# Shaping a minibinder against a bacterial mobilisation protein

The target was a bacterial mobilisation domain-containing protein, possibly a single domain of it. Its binding site lay mostly along helices, where a long strip of nonpolar side chains was interspersed with polar and charged ones.

Target sequence: MRKRNYTVTIRMNKAEYDLLQNKVKESGQTQQAVVIHAIAGLKIASAEEVEELKKLNLMLAEMLSQLRGVATNINQIARKMNAGGFIPREDILHYLNQNIRNYRKESEKIWQSIRQLISGQILMEQ

The binder had 63 residues, with two helices joined by a loop.

Starting sequence: MKEILKDMEKQLQGLYDQIEILIEVIKDNDYFADNLAQLKGKRIKVKAALNKIRQAIKEEEAQ

Structure prediction before any mutation:
């Protein structure tokens, strides 16, 4: 008894088609089997999950804006101290500037991950 | 999602603490009066952002 009675037609560009044919050649399986296995392992993000990621992206953008603003403030204060001859706390300002740079670097990594998830609308299964 | 939110909370808390240090360094010197006012405004904005993230974490933990 045949168990697969439903047909789906999909249009692809050349790069997508070549990718599928490479998977078929590499696996030695039928095109149907390759597609079925790919779908079985895939989780597509729901509209609700995408909306939650968009909210998170806005919060991260706000955080990065605040980090940039504080770095600007540190630099302004350091310049005024140098111009006015007030250098008793410059080591503290250097320390704070280093911390801000580290925070920005970590935040940019997180932001890249979020943007990839949002633009793809496809999540790998956990 | 919860891991990302917790990382963001940690970074914003650190940023808040560093604003507090900056204020302490310049608060008693009128030469920096404009800088102090800007930092106090920034402190409010960072606290608001921190509260939003903490609320989001609380909602995630309730699910």
């Amino acid at each position: 008894m045949r168990k697969r009675n439903y047909t789906v037609t999909i249009r692809m560009n050349k790069a997508e088609y070549d990718l599928l044919q490479n998977k078929v050649k590499e696996s030695g399986q039928t095109q149907q089997a390759v597609v079925i296995h790919a779908i079985a392992g895939l989780k597509i993000a729901s509209a609700e999950e995408v909306e939650e990621l968009k909210k998170l992206n806005l919060m991260l953008a706000e955080m990065l804006s605040q980090l940039r603003g504080v770095a600007t403030n540190i630099n302004q204060i350091a310049r005024k101290m140098n111009a006015g001859g007030f250098i008793p706390r410059e080591d503290i300002l250097h320390y704070l500037n280093q911390n801000i740079r580290n925070y920005r670097k970590e935040s940019e990594k997180i932001w890249q991950s979020i943007r990839q998830l949002i633009s793809g609308q496809i999540l790998m299964e956990q | 999602m919860k891991e990302i939110l917790k990382d963001m909370e940690k970074q914003l808390q650190g940023l808040y603490d560093q604003i507090e240090i900056l204020i302490e360094v310049i608060k008693d010197n009128d030469y920096f009066a404009d800088n102090l006012a800007q930092l106090k405004g920034k402190r409010i904005k960072v606290k608001a952002a921190l509260n939003k993230i903490r609320q989001a974490i609380k909602e995630e933990e309730a699910q």

All structures and binding effects described here were computed, not measured. Each step edited the parent, meaning the best design so far, and was judged against it. Edited positions always belong to the binder.

## 1. Position 8

The sequence containing tryptophan in place of Met8 was predicted to bind more loosely. In the parent's first helix, Met8 nestled against target Leu56, Met59, Leu60 and Met63. The variant could not be placed reliably, so it is only an inference that the rigid rings fitted poorly where a flexible chain had lain.

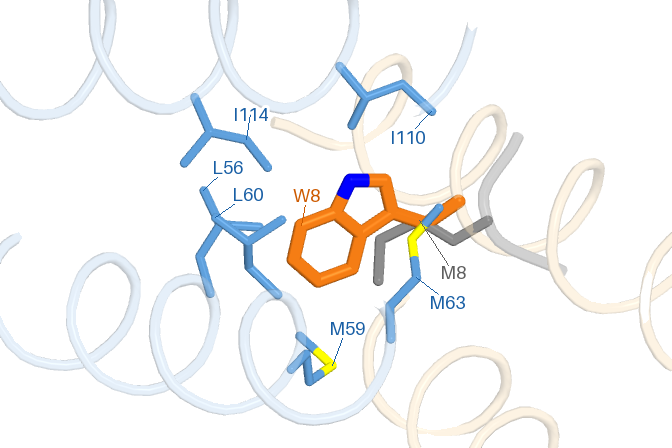
Tryptophan (orange) in place of Met8 (gray), with target residues in blue, including Leu56, Met59, Leu60 and Met63. Each close-up shows one of several predicted models, with close polar atoms joined by dashes; the text follows the consensus of the predictions, so the two can differ.

## 2. Positions 31 and 32

Arginine in place of Tyr31, with asparagine in place of Phe32, was expected to leave the binder far less able to bind. The original loop aromatics together covered target Ile77, Lys80, Met81 and Phe86. No dependable bound structure emerged. Lost nonpolar surface or a positive charge near target Lys80 could have contributed, but the edits' effects could not be separated.

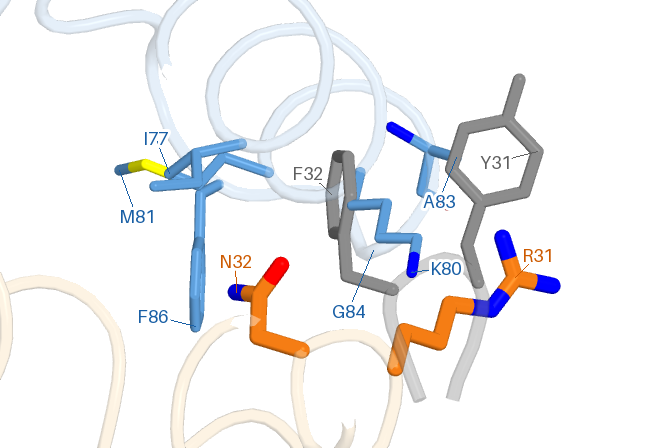
Arginine and asparagine in place of Tyr31 and Phe32, with target Ile77, Lys80, Met81 and Phe86.

## 3. Position 14

As for isoleucine in place of Gly14, the binder ended up with worse predicted binding. This first-helix glycine only grazed target Tyr103, and isoleucine found no lasting partner. Binder Met8 lost target Met63 and binder Val25 lost target Arg89, suggesting that the added bulk disturbed how the helix sat.

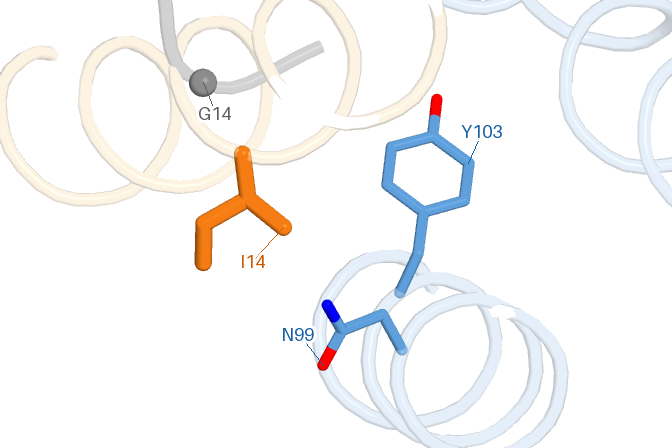
Isoleucine in place of Gly14, with target Asn99 and Tyr103.

## 4. Position 31

Next to the parent, the variant with glutamate in place of Tyr31 was predicted to bind worse. Tyrosine had rested on target Lys80 and Phe86 and shared backbone-mediated hydrogen bonds with that lysine. A negative charge might seem a natural partner for lysine, but it apparently could not replace the ring, though the variant's placement was uncertain.

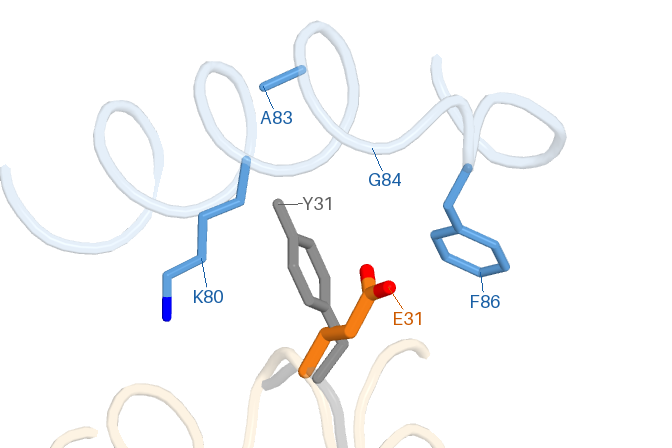
Glutamate in place of Tyr31, with target Lys80 and Phe86.

## 5. Position 8

Consider tyrosine in place of Met8. It hurt predicted binding. As with tryptophan, the modelled complex was too uncertain to read. Together, the two results suggested that the patch around target Leu60 and Met63 preferred a slender, pliable side chain to an aromatic one.

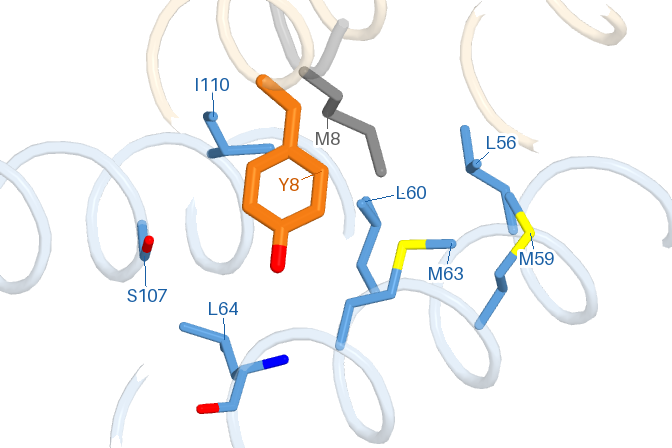
Tyrosine in place of Met8, with target Leu56, Met59, Leu60 and Met63.

## 6. Position 15

The sequence containing tyrosine in place of Leu15 bound more loosely in the prediction. Midway along the first helix, leucine touched target Gln66, Leu67 and Val70. Tyrosine kept Leu67 but reached toward target Ile100 and Tyr103, hydrogen bonding to the backbone of Tyr103 and Arg104. The new bonds apparently did not repay the loss of leucine's fit.

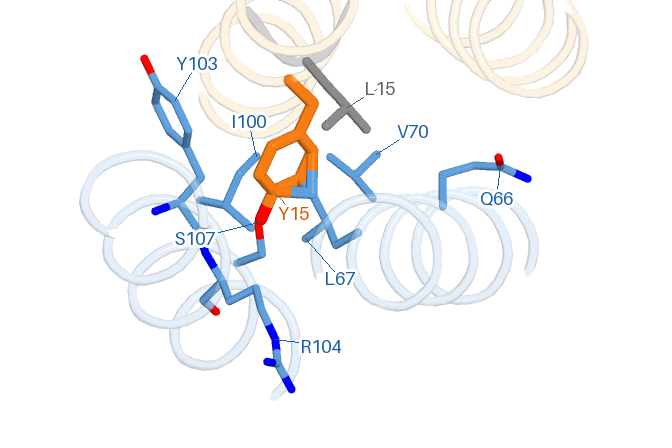
Tyrosine in place of Leu15, with target Leu67, Val70, Ile100 and Tyr103.

## 7. Position 1

Lysine in place of Met1 was expected to leave the binder less able to bind. The terminal methionine lay against target Glu52, Leu53 and Leu56, whereas lysine made only a salt bridge with Glu52. Water competes for exposed charges, which may explain why the ion pair was worth less than the packing.

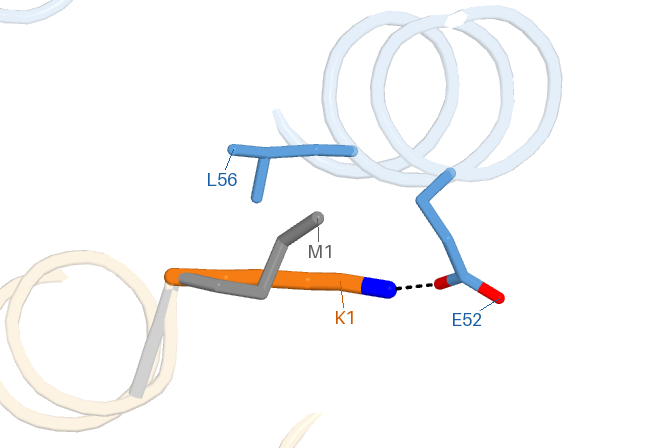
Lysine in place of Met1, with target Glu52 and Leu56 and the old binder overlaid on the new pose.

## 8. Position 26

With leucine in place of Ile26, predicted binding ended up about where it had been, and the parent was retained. Either isomer reached target Ile77 from late in the first helix, so the exact branching seemed to matter little.

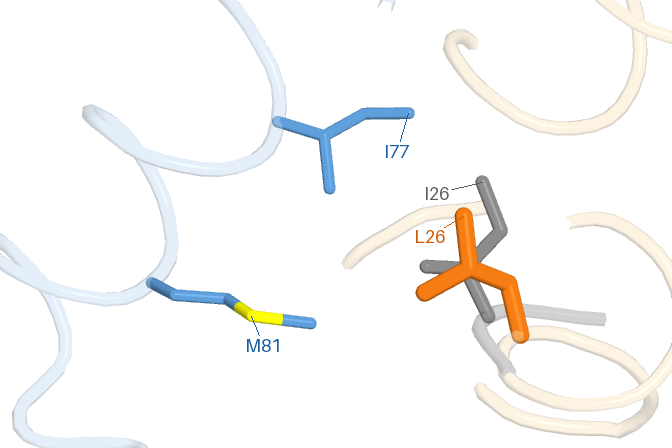
Leucine in place of Ile26, with target Ile77 and Met81.

## 9. Position 31

Compared with the parent, the variant with histidine in place of Tyr31 was computed to bind worse. Histidine kept its packing and its own backbone's hydrogen bond with target Lys80, but lost the bond to that lysine's backbone and the contact with target Phe86. The smaller ring probably lacked tyrosine's reach.

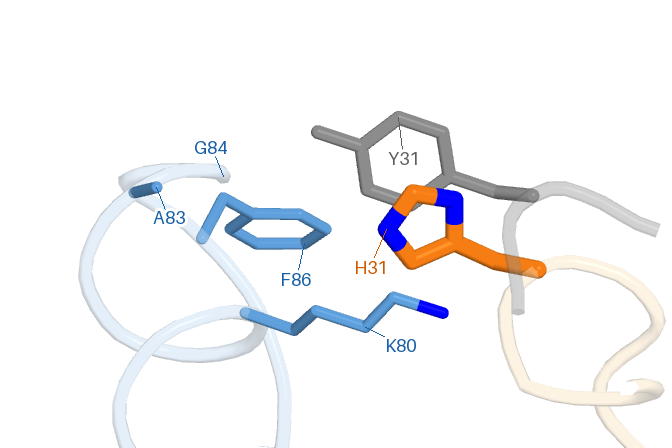
Histidine in place of Tyr31, with target Lys80 and Phe86.

## 10. Position 18

Consider aspartate in place of Gln18. It helped predicted binding greatly, and this variant became the parent. Glutamine, in the first helix, had touched target Leu96 and Asn99 and hydrogen bonded to Tyr103. Aspartate preserved these interactions, adding a hydrogen bond to Asn99 and packing against Tyr103.

The backbone of binder Gly14 also gained a hydrogen bond to target Tyr103. A shorter side chain with a strongly accepting carboxylate plausibly let the helix settle against these polar donors.

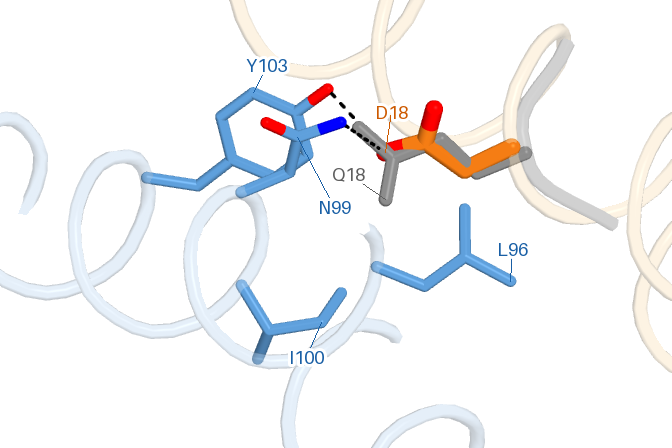
Aspartate in place of Gln18, with target Leu96, Asn99 and Tyr103.

## 11. Position 32

The sequence containing tyrosine in place of Phe32 was predicted to bind more loosely. In the new parent, phenylalanine contacted target Ile77, Lys80, Met81 and Phe86, while tyrosine held only Ile77 and Lys80. Its hydroxyl was probably unwelcome in this largely nonpolar corner.

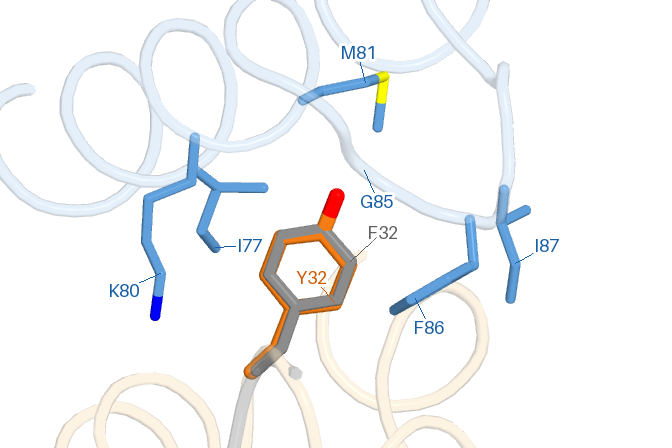
Tyrosine in place of Phe32, with target Ile77, Lys80, Met81 and Phe86.

## 12. Positions 39 and 45

Asparagine in place of Leu39, with tyrosine in place of Lys45, was expected to leave the binder much less able to bind. On the second helix, position 39 traded packing against target Asn73 for a hydrogen bond. Tyr45 lay against target Glu62 and Gln66, where lysine had only brushed Gln66.

Elsewhere, binder Met8 lost target Met63, and binder Leu15 lost target Gln66. Local gains may have cost the wider fit, although neither edit could be blamed alone.

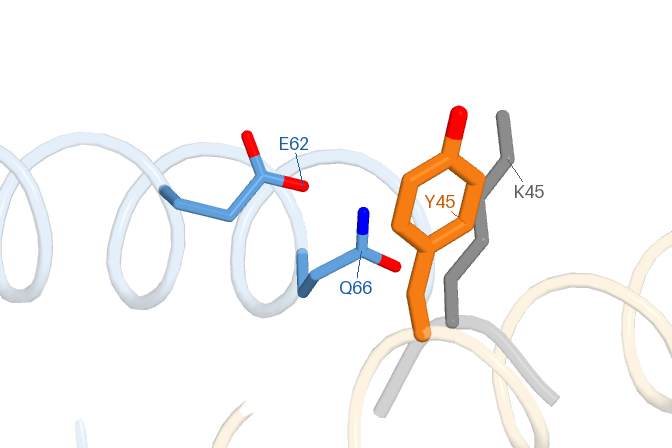
Tyrosine in place of Lys45, with target Glu62 and Gln66.

## 13. Position 7

As for arginine in place of Asp7, the binder ended up with better predicted binding, and the edit was carried forward. Aspartate had put a negative charge on the first helix near target Glu106. Arginine formed a salt bridge there, kept the contact with target Ile110 and hydrogen bonded to target Ser113. Turning repulsion into attraction was the likely benefit.

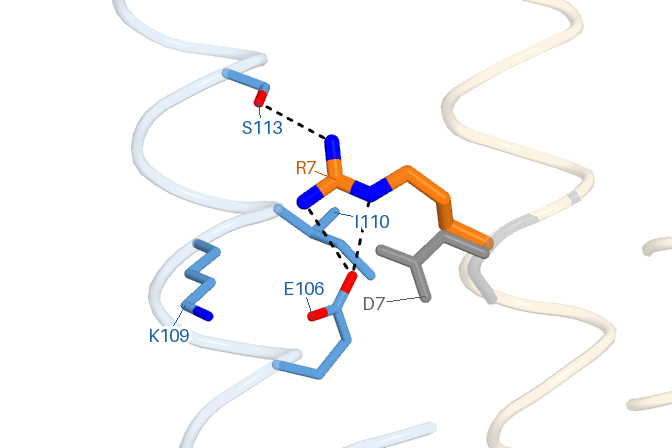
Arginine in place of Asp7, with target Glu106, Ile110 and Ser113.

## 14. Position 26

Next to the parent, the variant with tryptophan in place of Ile26 was modelled as binding worse. The large ring left target Ile77 for Met81 and Arg89, while binder Ile21 lost target Leu96. Since leucine had been tolerated here, excess size seemed the likely cause.

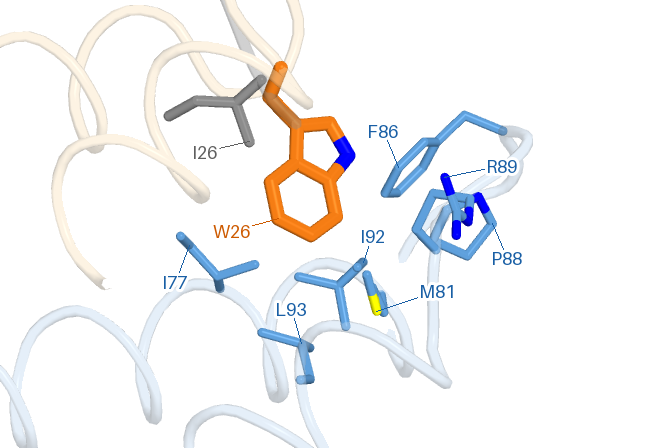
Tryptophan in place of Ile26, with target Ile77, Met81 and Arg89.

## 15. Positions 12 and 25

Take glutamine in place of Leu12 together with leucine in place of Val25. The pair helped predicted binding, and both first-helix edits entered the parent. Gln12 still touched target Met63 and added a hydrogen bond to target Gln66. The longer Leu25 kept target Arg89 and Ile92 while reaching Met81.

Binder Gln38 and Lys42 also gained hydrogen bonds to target Asn73, with Lys42 leaving target Gln66 and Val70. Each edit extended existing contacts, but their separate contributions remained unknown.

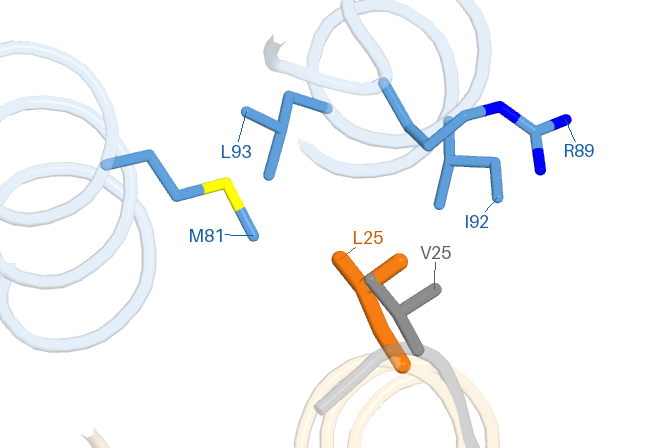
Leucine in place of Val25, with target Met81, Arg89 and Ile92.

## 16. Position 46

The sequence containing serine in place of Val46 was predicted to bind about as tightly as the parent, and was not adopted. Valine, on the second helix, leaned on target Gln66, which serine scarcely reached. That contact apparently contributed little.

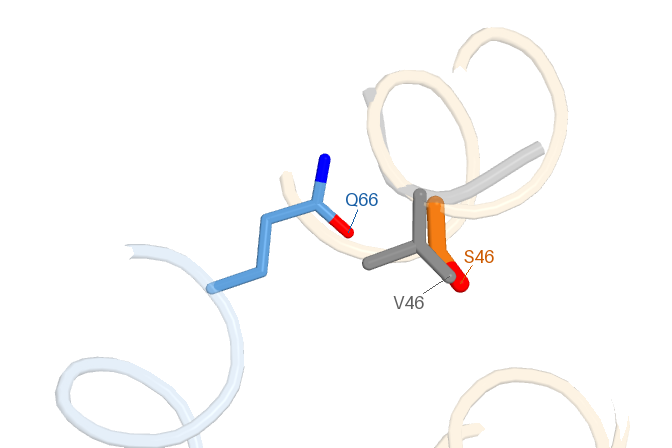
Serine in place of Val46, with target Gln66.

## 17. Positions 19 and 26

Leucine in place of Ile19, with arginine in place of Ile26, was expected to leave the binder far less able to bind. In the first helix, Leu19 still met target Val70, but Arg26 almost lost target Ile77. Binder Leu25, Asn29 and Tyr31 also gave up interactions. A charge at a nonpolar position was a plausible cause, though neither edit was tested alone.

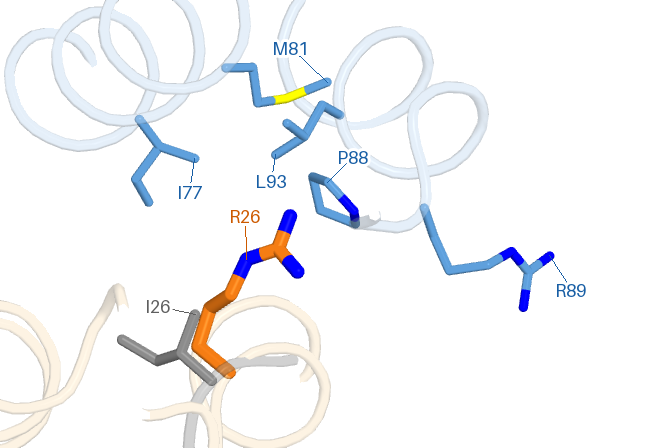
Arginine in place of Ile26, with target Ile77, Met81 and Arg89.

## 18. Positions 11 and 35

With arginine in place of Gln11 and glutamine in place of Asn35, predicted binding ended up much as before, so the parent stayed. On the first helix, Arg11 kept target Glu106 and added interactions with Met63, Tyr103 and Ser107. On the second, Gln35 retained its contacts with target Ile77 and Lys80 and added packing against the lysine, while binder Leu22 lost Ile77. The contacts did not clearly explain why the additions brought no gain.

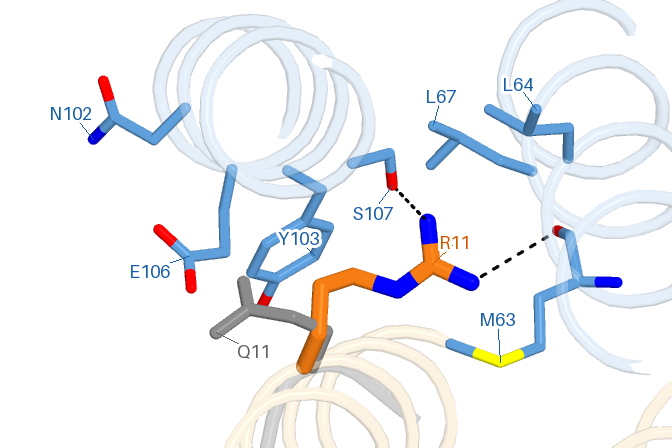
Arginine in place of Gln11, with target Met63, Tyr103, Glu106 and Ser107.

## What this target wants from a binder

The best design came from step 15 and was predicted to bind far better than the start, with a confidently modelled interface. It carried arginine in place of Asp7, glutamine in place of Leu12, aspartate in place of Gln18 and leucine in place of Val25.

Final sequence: MKEILKRMEKQQQGLYDDIEILIELIKDNDYFADNLAQLKGKRIKVKAALNKIRQAIKEEEAQ

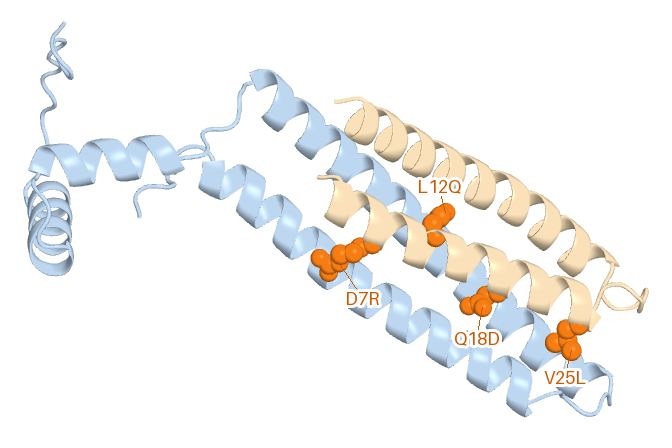
The final complex, with the target pale blue, the binder pale orange and side chains that differ from the start as orange spheres.

The predictions favored nonpolar, nonaromatic side chains along the target's hydrophobic strip: methionine at binder positions 1 and 8, leucine at 15, and isoleucine or leucine at 26. In the loop, they favored Tyr31 and Phe32 against the target surface from Ile77 to Phe86.

Polar groups were favored where they met a partner while preserving packing: above all binder Asp18 beside target Asn99 and Tyr103, and also binder Arg7 opposite target Glu106. Binder Gln12 and Leu25 were favored as a pair, while position 46 tolerated serine.

The predictions argued against aromatic bulk at positions 8, 15 and 26, isoleucine at 14, a hydroxyl on the ring at 32, and giving up established packing merely to gain a salt bridge or hydrogen bond.